# Fitting a nanobody to a DUF2185 domain-containing protein

The surface this nanobody covers is a hydrophobic patch bordered by polar and acidic residues, on a DUF2185 domain-containing protein from the Terrabacteria group. Every structure and binding outcome here is computed, not measured.

Target sequence: MEINKEWKFNDVENTAVFTTMQVINEDMPILYVSHDEEDGAWQFHHGENINIEDAMIVSLAHMVYLDGTLTQLVDLPLGWIATRKSINDSWKKERK

Starting nanobody: EVQLLESGGGLVQPGGSLRLSCAASGRSIVFFRMAWFRQAPGKERELVSEIYINGRENYADSVKGRFTISRDNSKNTLYLQMNSLKPEDTAVYYCNARLSFGGQTLDYWGQGTLVTVSS

Numbering runs sequentially along each chain, not by an antibody scheme. Initially, the binder's CDR3 loop lies against target Phe18, Gln43, Ile50 and Ile52, CDR1 meets target Ala55 to Ile57, and CDR2 reaches target Phe18 and Asp39. Each step makes replacements in the running best, beginning with this design.

## Step 1

Is the I53L, G102L variant predicted to bind better than, worse than, or the same as the running best?

Result: Worse. In CDR2, binder Leu53 keeps target Phe18 and adds Ala16 and Ile57. In CDR3, binder Leu102 rests against target His45 and Ile50, while binder Phe101 loses Ile50. The new leucine may crowd its neighbour.

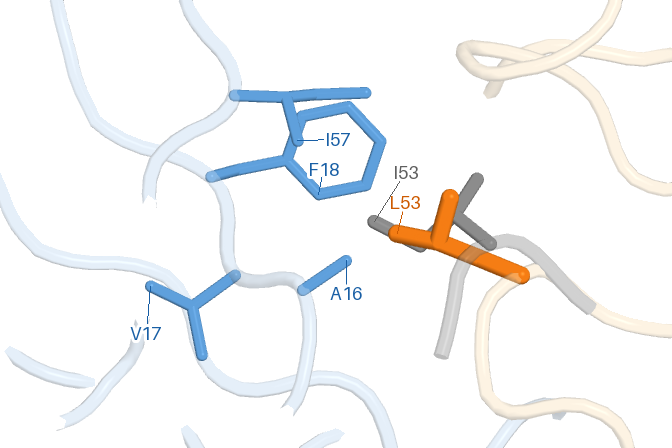
I53L beside target Ala16, Phe18 and Ile57, with the old side chain gray, the new one orange and target residues blue. Each close-up shows one of several predicted models, with close polar atoms joined by dashes; the text follows the consensus of the predictions, so the two can differ.

## Step 2

Do R56S and G102E impair predicted binding?

Result: Yes, it is impaired. Binder Glu102 gains hydrogen bonds to target Tyr32 and His45, but binder position 56 loses target Asp39, and binder Phe31 loses target Ala55. New hydrogen bonds need not repay the cost of taking a charge out of water.

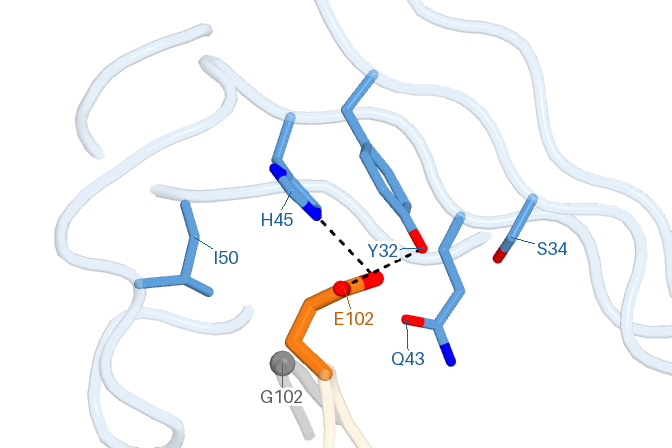
G102E with target Tyr32, His45 and Ile50.

## Step 3

Is predicted binding lost with V30I and Y52E?

Result: Yes, it declines. Binder Ile30 sits more firmly against target Ile57 than valine does. Binder Glu52, like the tyrosine, touches target Asp39, so repulsion between the acids is a possible cause.

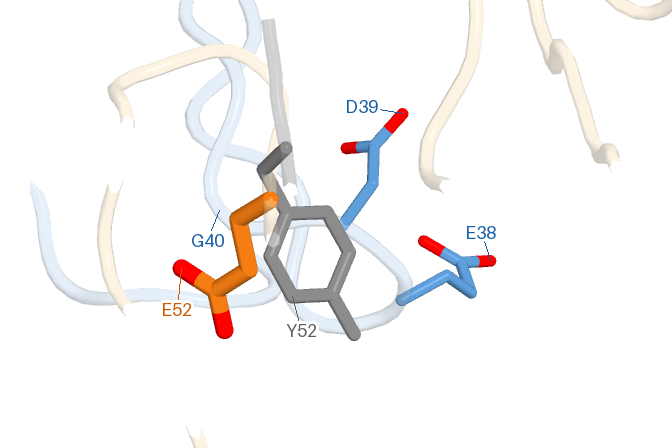
Y52E with target Glu38, Asp39 and Gly40.

## Step 4

Do Y52V, R56I and F101R leave predicted binding unchanged?

Result: No, it goes down sharply, and the binder cannot be placed reliably. In the running best, binder Tyr52 and Arg56 touch target Asp39, while binder Phe101 nestles among target Phe18, Ile50, Ile52 and Ala55. That greasy pocket probably suits a charged arginine poorly.

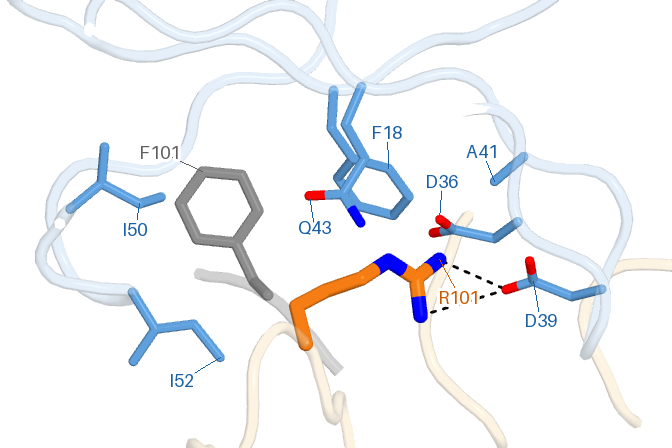
F101R with target Phe18, Gln43, Ile50 and Ile52.

## Step 5

Is the effect of V30I, F31K and Q104N on predicted affinity enhancing, neutral, or detrimental?

Result: Roughly neutral, so the starting design stays. Binder Lys31 gives up target Met56, keeps Ile57, reaches Phe18 and hydrogen-bonds to the Ala55 backbone, perhaps an even trade. Binder Ile30 only grazes target Ile57, and binder Asn104 keeps target Ile52.

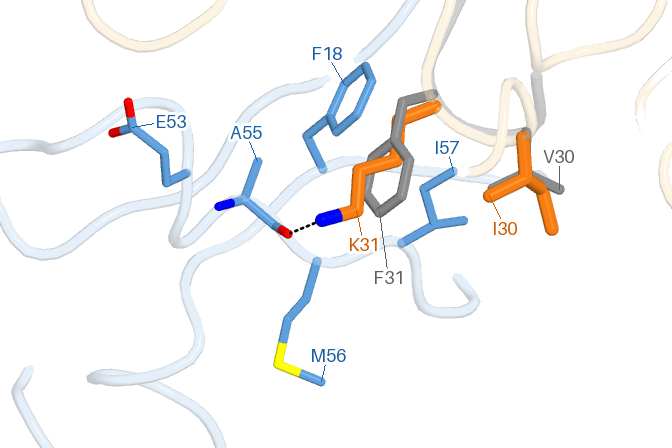
F31K and V30I with target Phe18, Ala55, Met56 and Ile57.

## Step 6

With R27I, F101N and L106F, is modelled binding better, worse, or the same?

Result: Far worse. No dependable complex emerges, so the new contacts are unknown. Binder positions 27 and 106 both start near target Ile52, but the likelier trouble is a small, polar asparagine replacing the ring that fills the pocket.

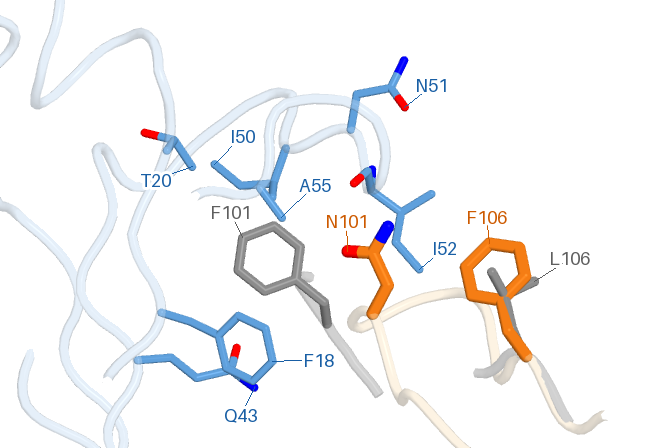
F101N and L106F, laid onto the earlier design's pose, with target Phe18, Ile50 and Ile52.

## Step 7

Are Y52E and N54F expected to impair binding?

Result: Yes, predicted binding is impaired. Binder Phe54 leans on target Ala41, where asparagine only brushes the surface around Ala16 and Asp39. Binder Glu52 again meets target Asp39, consistent with repulsion, though either replacement could be responsible.

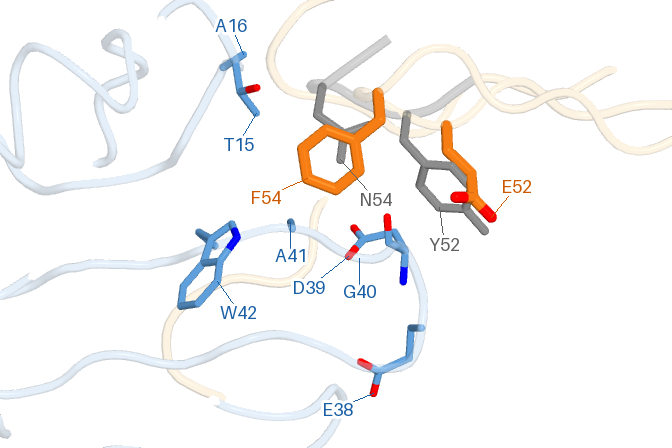
N54F and Y52E with target Ala16, Asp39 and Ala41.

## Step 8

Is computed binding lost with F31L and G102A?

Result: No, it is gained, and this variant becomes the running best. Binder Leu31 keeps target Ala55, Met56 and Ile57 and adds Phe18. Binder Ala102 settles against target Ile50 and hydrogen-bonds through its backbone to Gln43, both of which glycine merely skims. Binder Ile53 also gains target Ile57. Alanine may steady CDR3 without crowding it, but the two contributions cannot be separated.

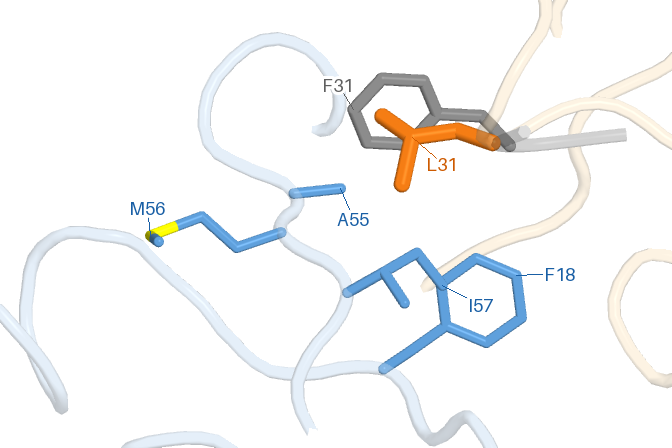
F31L with target Phe18, Ala55, Met56 and Ile57.

## Step 9

Do S100F, F101Y and A102G leave modelled binding unchanged?

Result: No, it goes down. Binder Phe100 adds target Asp36 and Glu38, but binder Arg98 loses its salt bridge to that glutamate. Binder Tyr101 hydrogen-bonds to the target Thr19 backbone while losing Thr20, Gln43 and His45, and binder Gly102 gives up target Ile50. The added hydroxyl may shift the ring in its pocket.

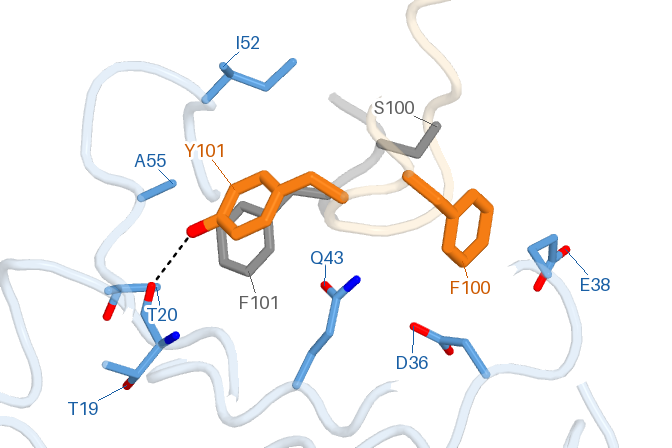
F101Y and S100F with target Thr19, Asp36, Glu38 and Gln43.

## Step 10

How do R56I and F101S rate for predicted affinity: enhancing, neutral, or detrimental?

Result: Strongly detrimental, with no trustworthy placement of the binder. Isoleucine cannot reproduce the hydrogen bond from binder Arg56 to the target Glu38 backbone, and serine at binder position 101 would presumably leave the pocket largely empty.

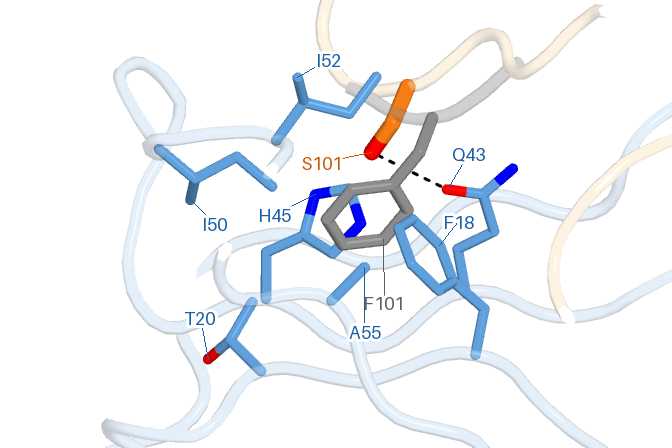
F101S with target Phe18, Thr20, Ile50 and Ile52.

## Step 11

Is the I53F, F101Y, Q104I variant predicted to bind better than, worse than, or the same as the running best?

Result: Far worse. Binder Phe53 adds target Ala16 and Ala41, but binder Tyr101 again trades target Thr20 and Gln43 for a bond to the Thr19 backbone. Binder Ile104 loses both glutamine's hydrogen bond to the target Ile50 backbone and its contact with Ile52, suggesting a loosened CDR3.

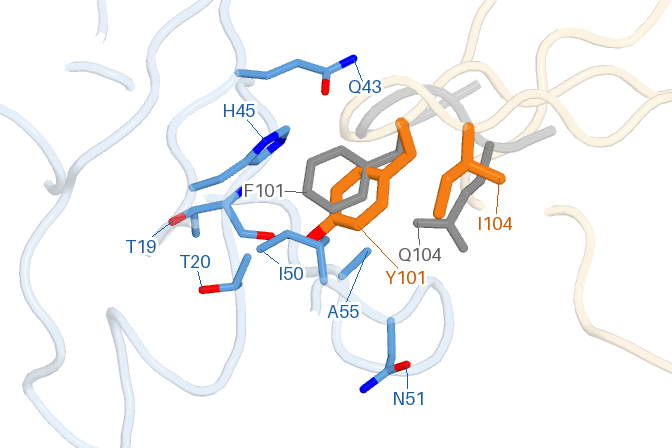
F101Y and Q104I with target Thr19, His45 and Ile50.

## Step 12

Do Y52F and T105E impair computed binding?

Result: No, it is left about intact, and the running best stays. Binder Phe52 loses the hydrogen bond to target Glu38 but lies against both Glu38 and Asp39, suggesting that bond matters little. Binder position 105 hardly reaches target Ile52 before or after.

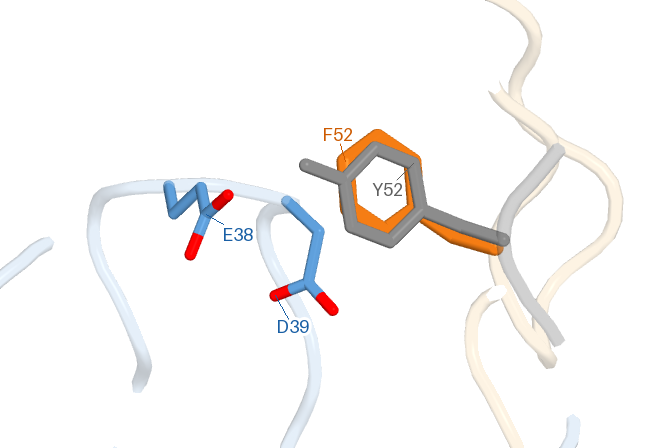
Y52F with target Glu38 and Asp39.

## Step 13

Is predicted binding lost with L31V, I53V and L106D?

Result: No, it is gained, and all three carry forward. Binder Val31 only grazes leucine's partners, binder Val53 keeps target Phe18 and Ile57, and binder Asp106 keeps target Ile52. The new contacts appear elsewhere: binder Arg27, in CDR1, now hydrogen-bonds to the backbone of target Ile52 and Glu53. Smaller side chains may let that loop settle differently.

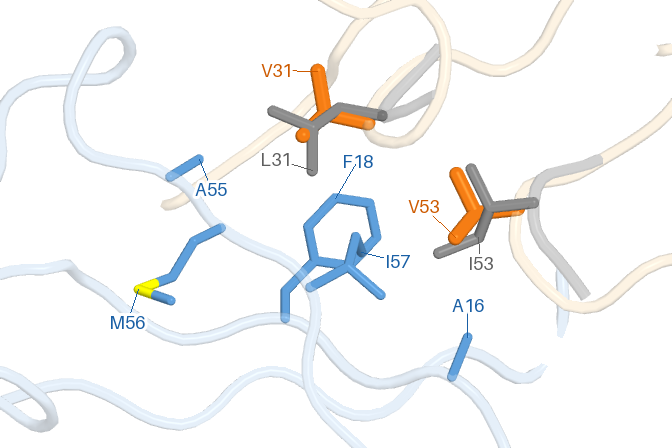
L31V and I53V with target Phe18, Met56 and Ile57.

## Step 14

Do R27Y and Y52G leave predicted binding unchanged?

Result: No, it drops steeply. Binder Arg27 bonds to the backbone of target Ile52, Glu53 and Ala55, whereas tyrosine retains only the Glu53 bond. Binder Gly52 loses target Glu38 and Asp39, and binder Arg56 loses its backbone bond there. Arginine can donate to several carbonyls at once, which plausibly makes it hard to replace at position 27.

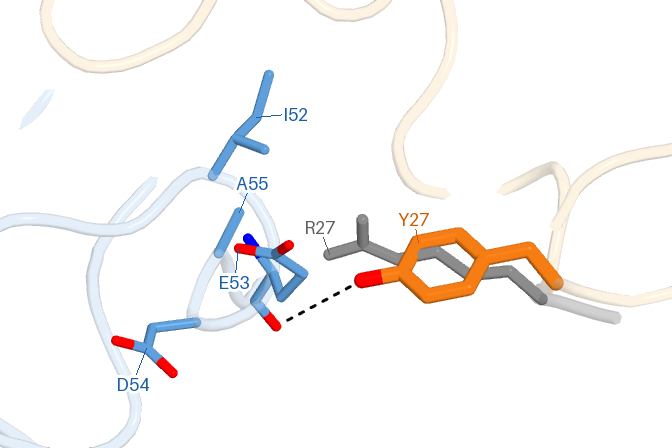
R27Y with target Ile52, Glu53 and Ala55.

## Step 15

Are Y52F, V53D and N54D together enhancing, neutral, or detrimental for modelled affinity?

Result: Detrimental. Binder Asp53 puts a charge against hydrophobic target Phe18 and Ile57, a likely penalty. Binder Asp54 loses asparagine's hydrogen bond to the target Asp39 backbone, and binder Phe52 makes no lasting contact.

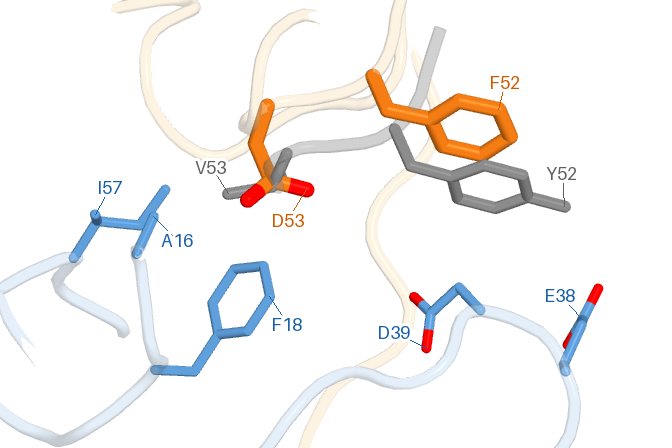
V53D and Y52F with target Phe18, Glu38, Asp39 and Ile57.

## Step 16

With Y52D and R56G, is predicted binding better, worse, or the same?

Result: Better, giving a new running best. Both binder positions let go of target Glu38 and Asp39. Binder Asn54 moves its hydrogen bond from the backbone of target Asp39 to that of Ala16, and binder Val31 closes onto target Met56 and Ile57. Releasing the acidic edge may improve the fit elsewhere. Unlike the earlier glutamate, binder Asp52 has no persistent contact with target Asp39, which could limit repulsion.

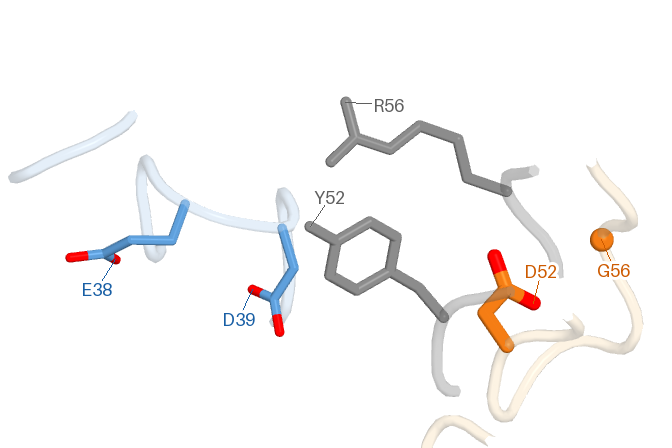
Y52D and R56G with target Glu38 and Asp39.

## Step 17

Do L99F, S100T and F101L impair predicted binding?

Result: Yes, severely. Binder Phe99 adds target Ala55 and binder Thr100 keeps its backbone bond to target Gln43, but binder Leu101 loses target Phe18, Thr19, Thr20 and His45. Binder Arg27 also loses its bonds to target Ile52 and Glu53. The pocket seems to need the ring's shape as well as its hydrophobicity.

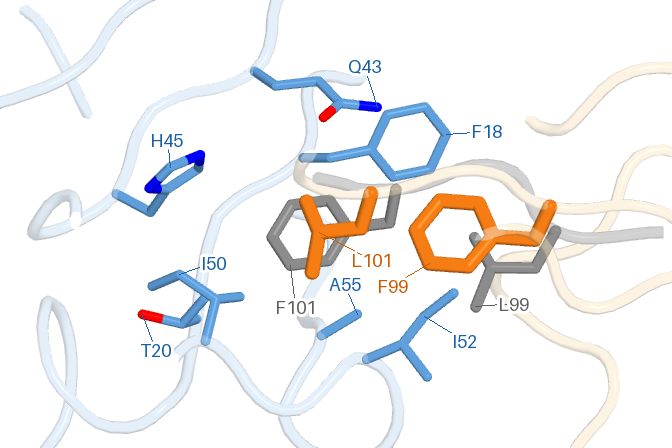
F101L and L99F with target Phe18, Thr20, His45 and Ile52.

## Step 18

Is modelled binding lost with V30I and N54H?

Result: Yes, it declines. Binder His54 keeps the hydrogen bond to the target Ala16 backbone but no longer fits snugly against that residue. Binder Val53 loses target Ile57, which binder position 30 still only skims. The bulkier histidine may nudge CDR2 outward.

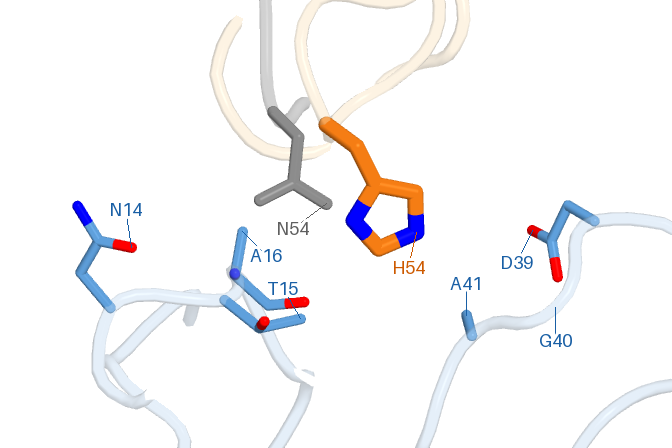
N54H with target Thr15, Ala16 and Asp39.

## Step 19

Do N54V, S100P and F101L leave computed binding unchanged?

Result: No, it goes far down, and no reliable complex is found. Valine cannot make binder Asn54's side-chain hydrogen bonds, proline may disturb the binder backbone that meets target Gln43, and leucine probably underfills the pocket. Any of these could contribute.

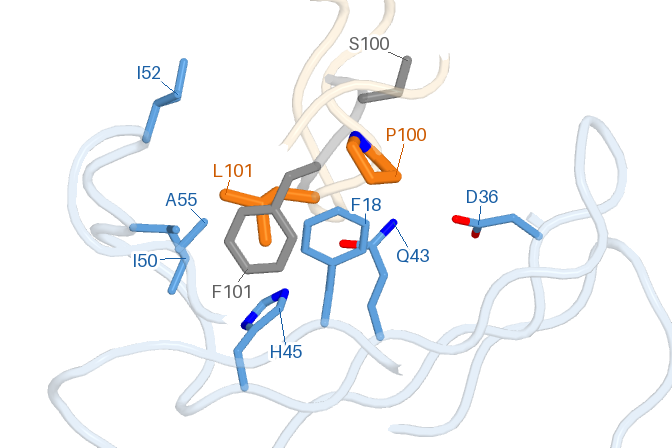
F101L and S100P with target Phe18, Gln43 and Ile50.

## What this target wants

The best design is the one from step 16, predicted to bind far better than the start. It carries F31V, Y52D, I53V, R56G, G102A and L106D.

Final sequence: EVQLLESGGGLVQPGGSLRLSCAASGRSIVVFRMAWFRQAPGKERELVSEIDVNGGENYADSVKGRFTISRDNSKNTLYLQMNSLKPEDTAVYYCNARLSFAGQTDDYWGQGTLVTVSS

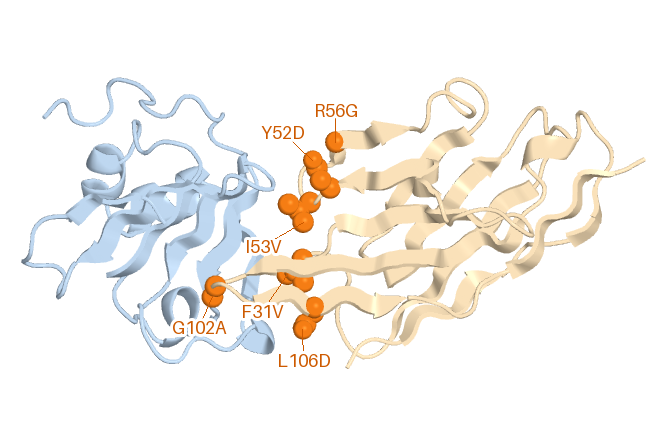
The final complex, with the target pale blue, the binder pale orange and side chains that differ from the start as orange spheres.

The predictions favor phenylalanine at binder position 101, in the pocket lined by target Phe18, Thr20, His45, Ile50 and Ile52. Every variant replacing it fares worse, although none changes it alone. Around it, the favored CDR3 has hydrophobic Leu99 on target Phe18 and Ile52, small Ser100 and Ala102 offering their backbones to target Gln43, and Gln104 bonding to the target Ile50 backbone.

In CDR1 and CDR2, the predictions favor arginine at 27 to engage the target backbone around Glu53, compact hydrophobic residues at 31 and 53 beside target Ile57, and asparagine at 54 against target Ala16. Contact with target Glu38 and Asp39 appears dispensable. Binder Asp106 is tolerated, but its charge lies near target Glu53 and is not shown to help.

Since replacements always come in groups, the cautions are also inferences: avoid bulk at binder positions 54 and 102, a charge on the hydrophobic patch at 53, an acid pressed against target Asp39, and extra contacts won by disturbing binder Phe101.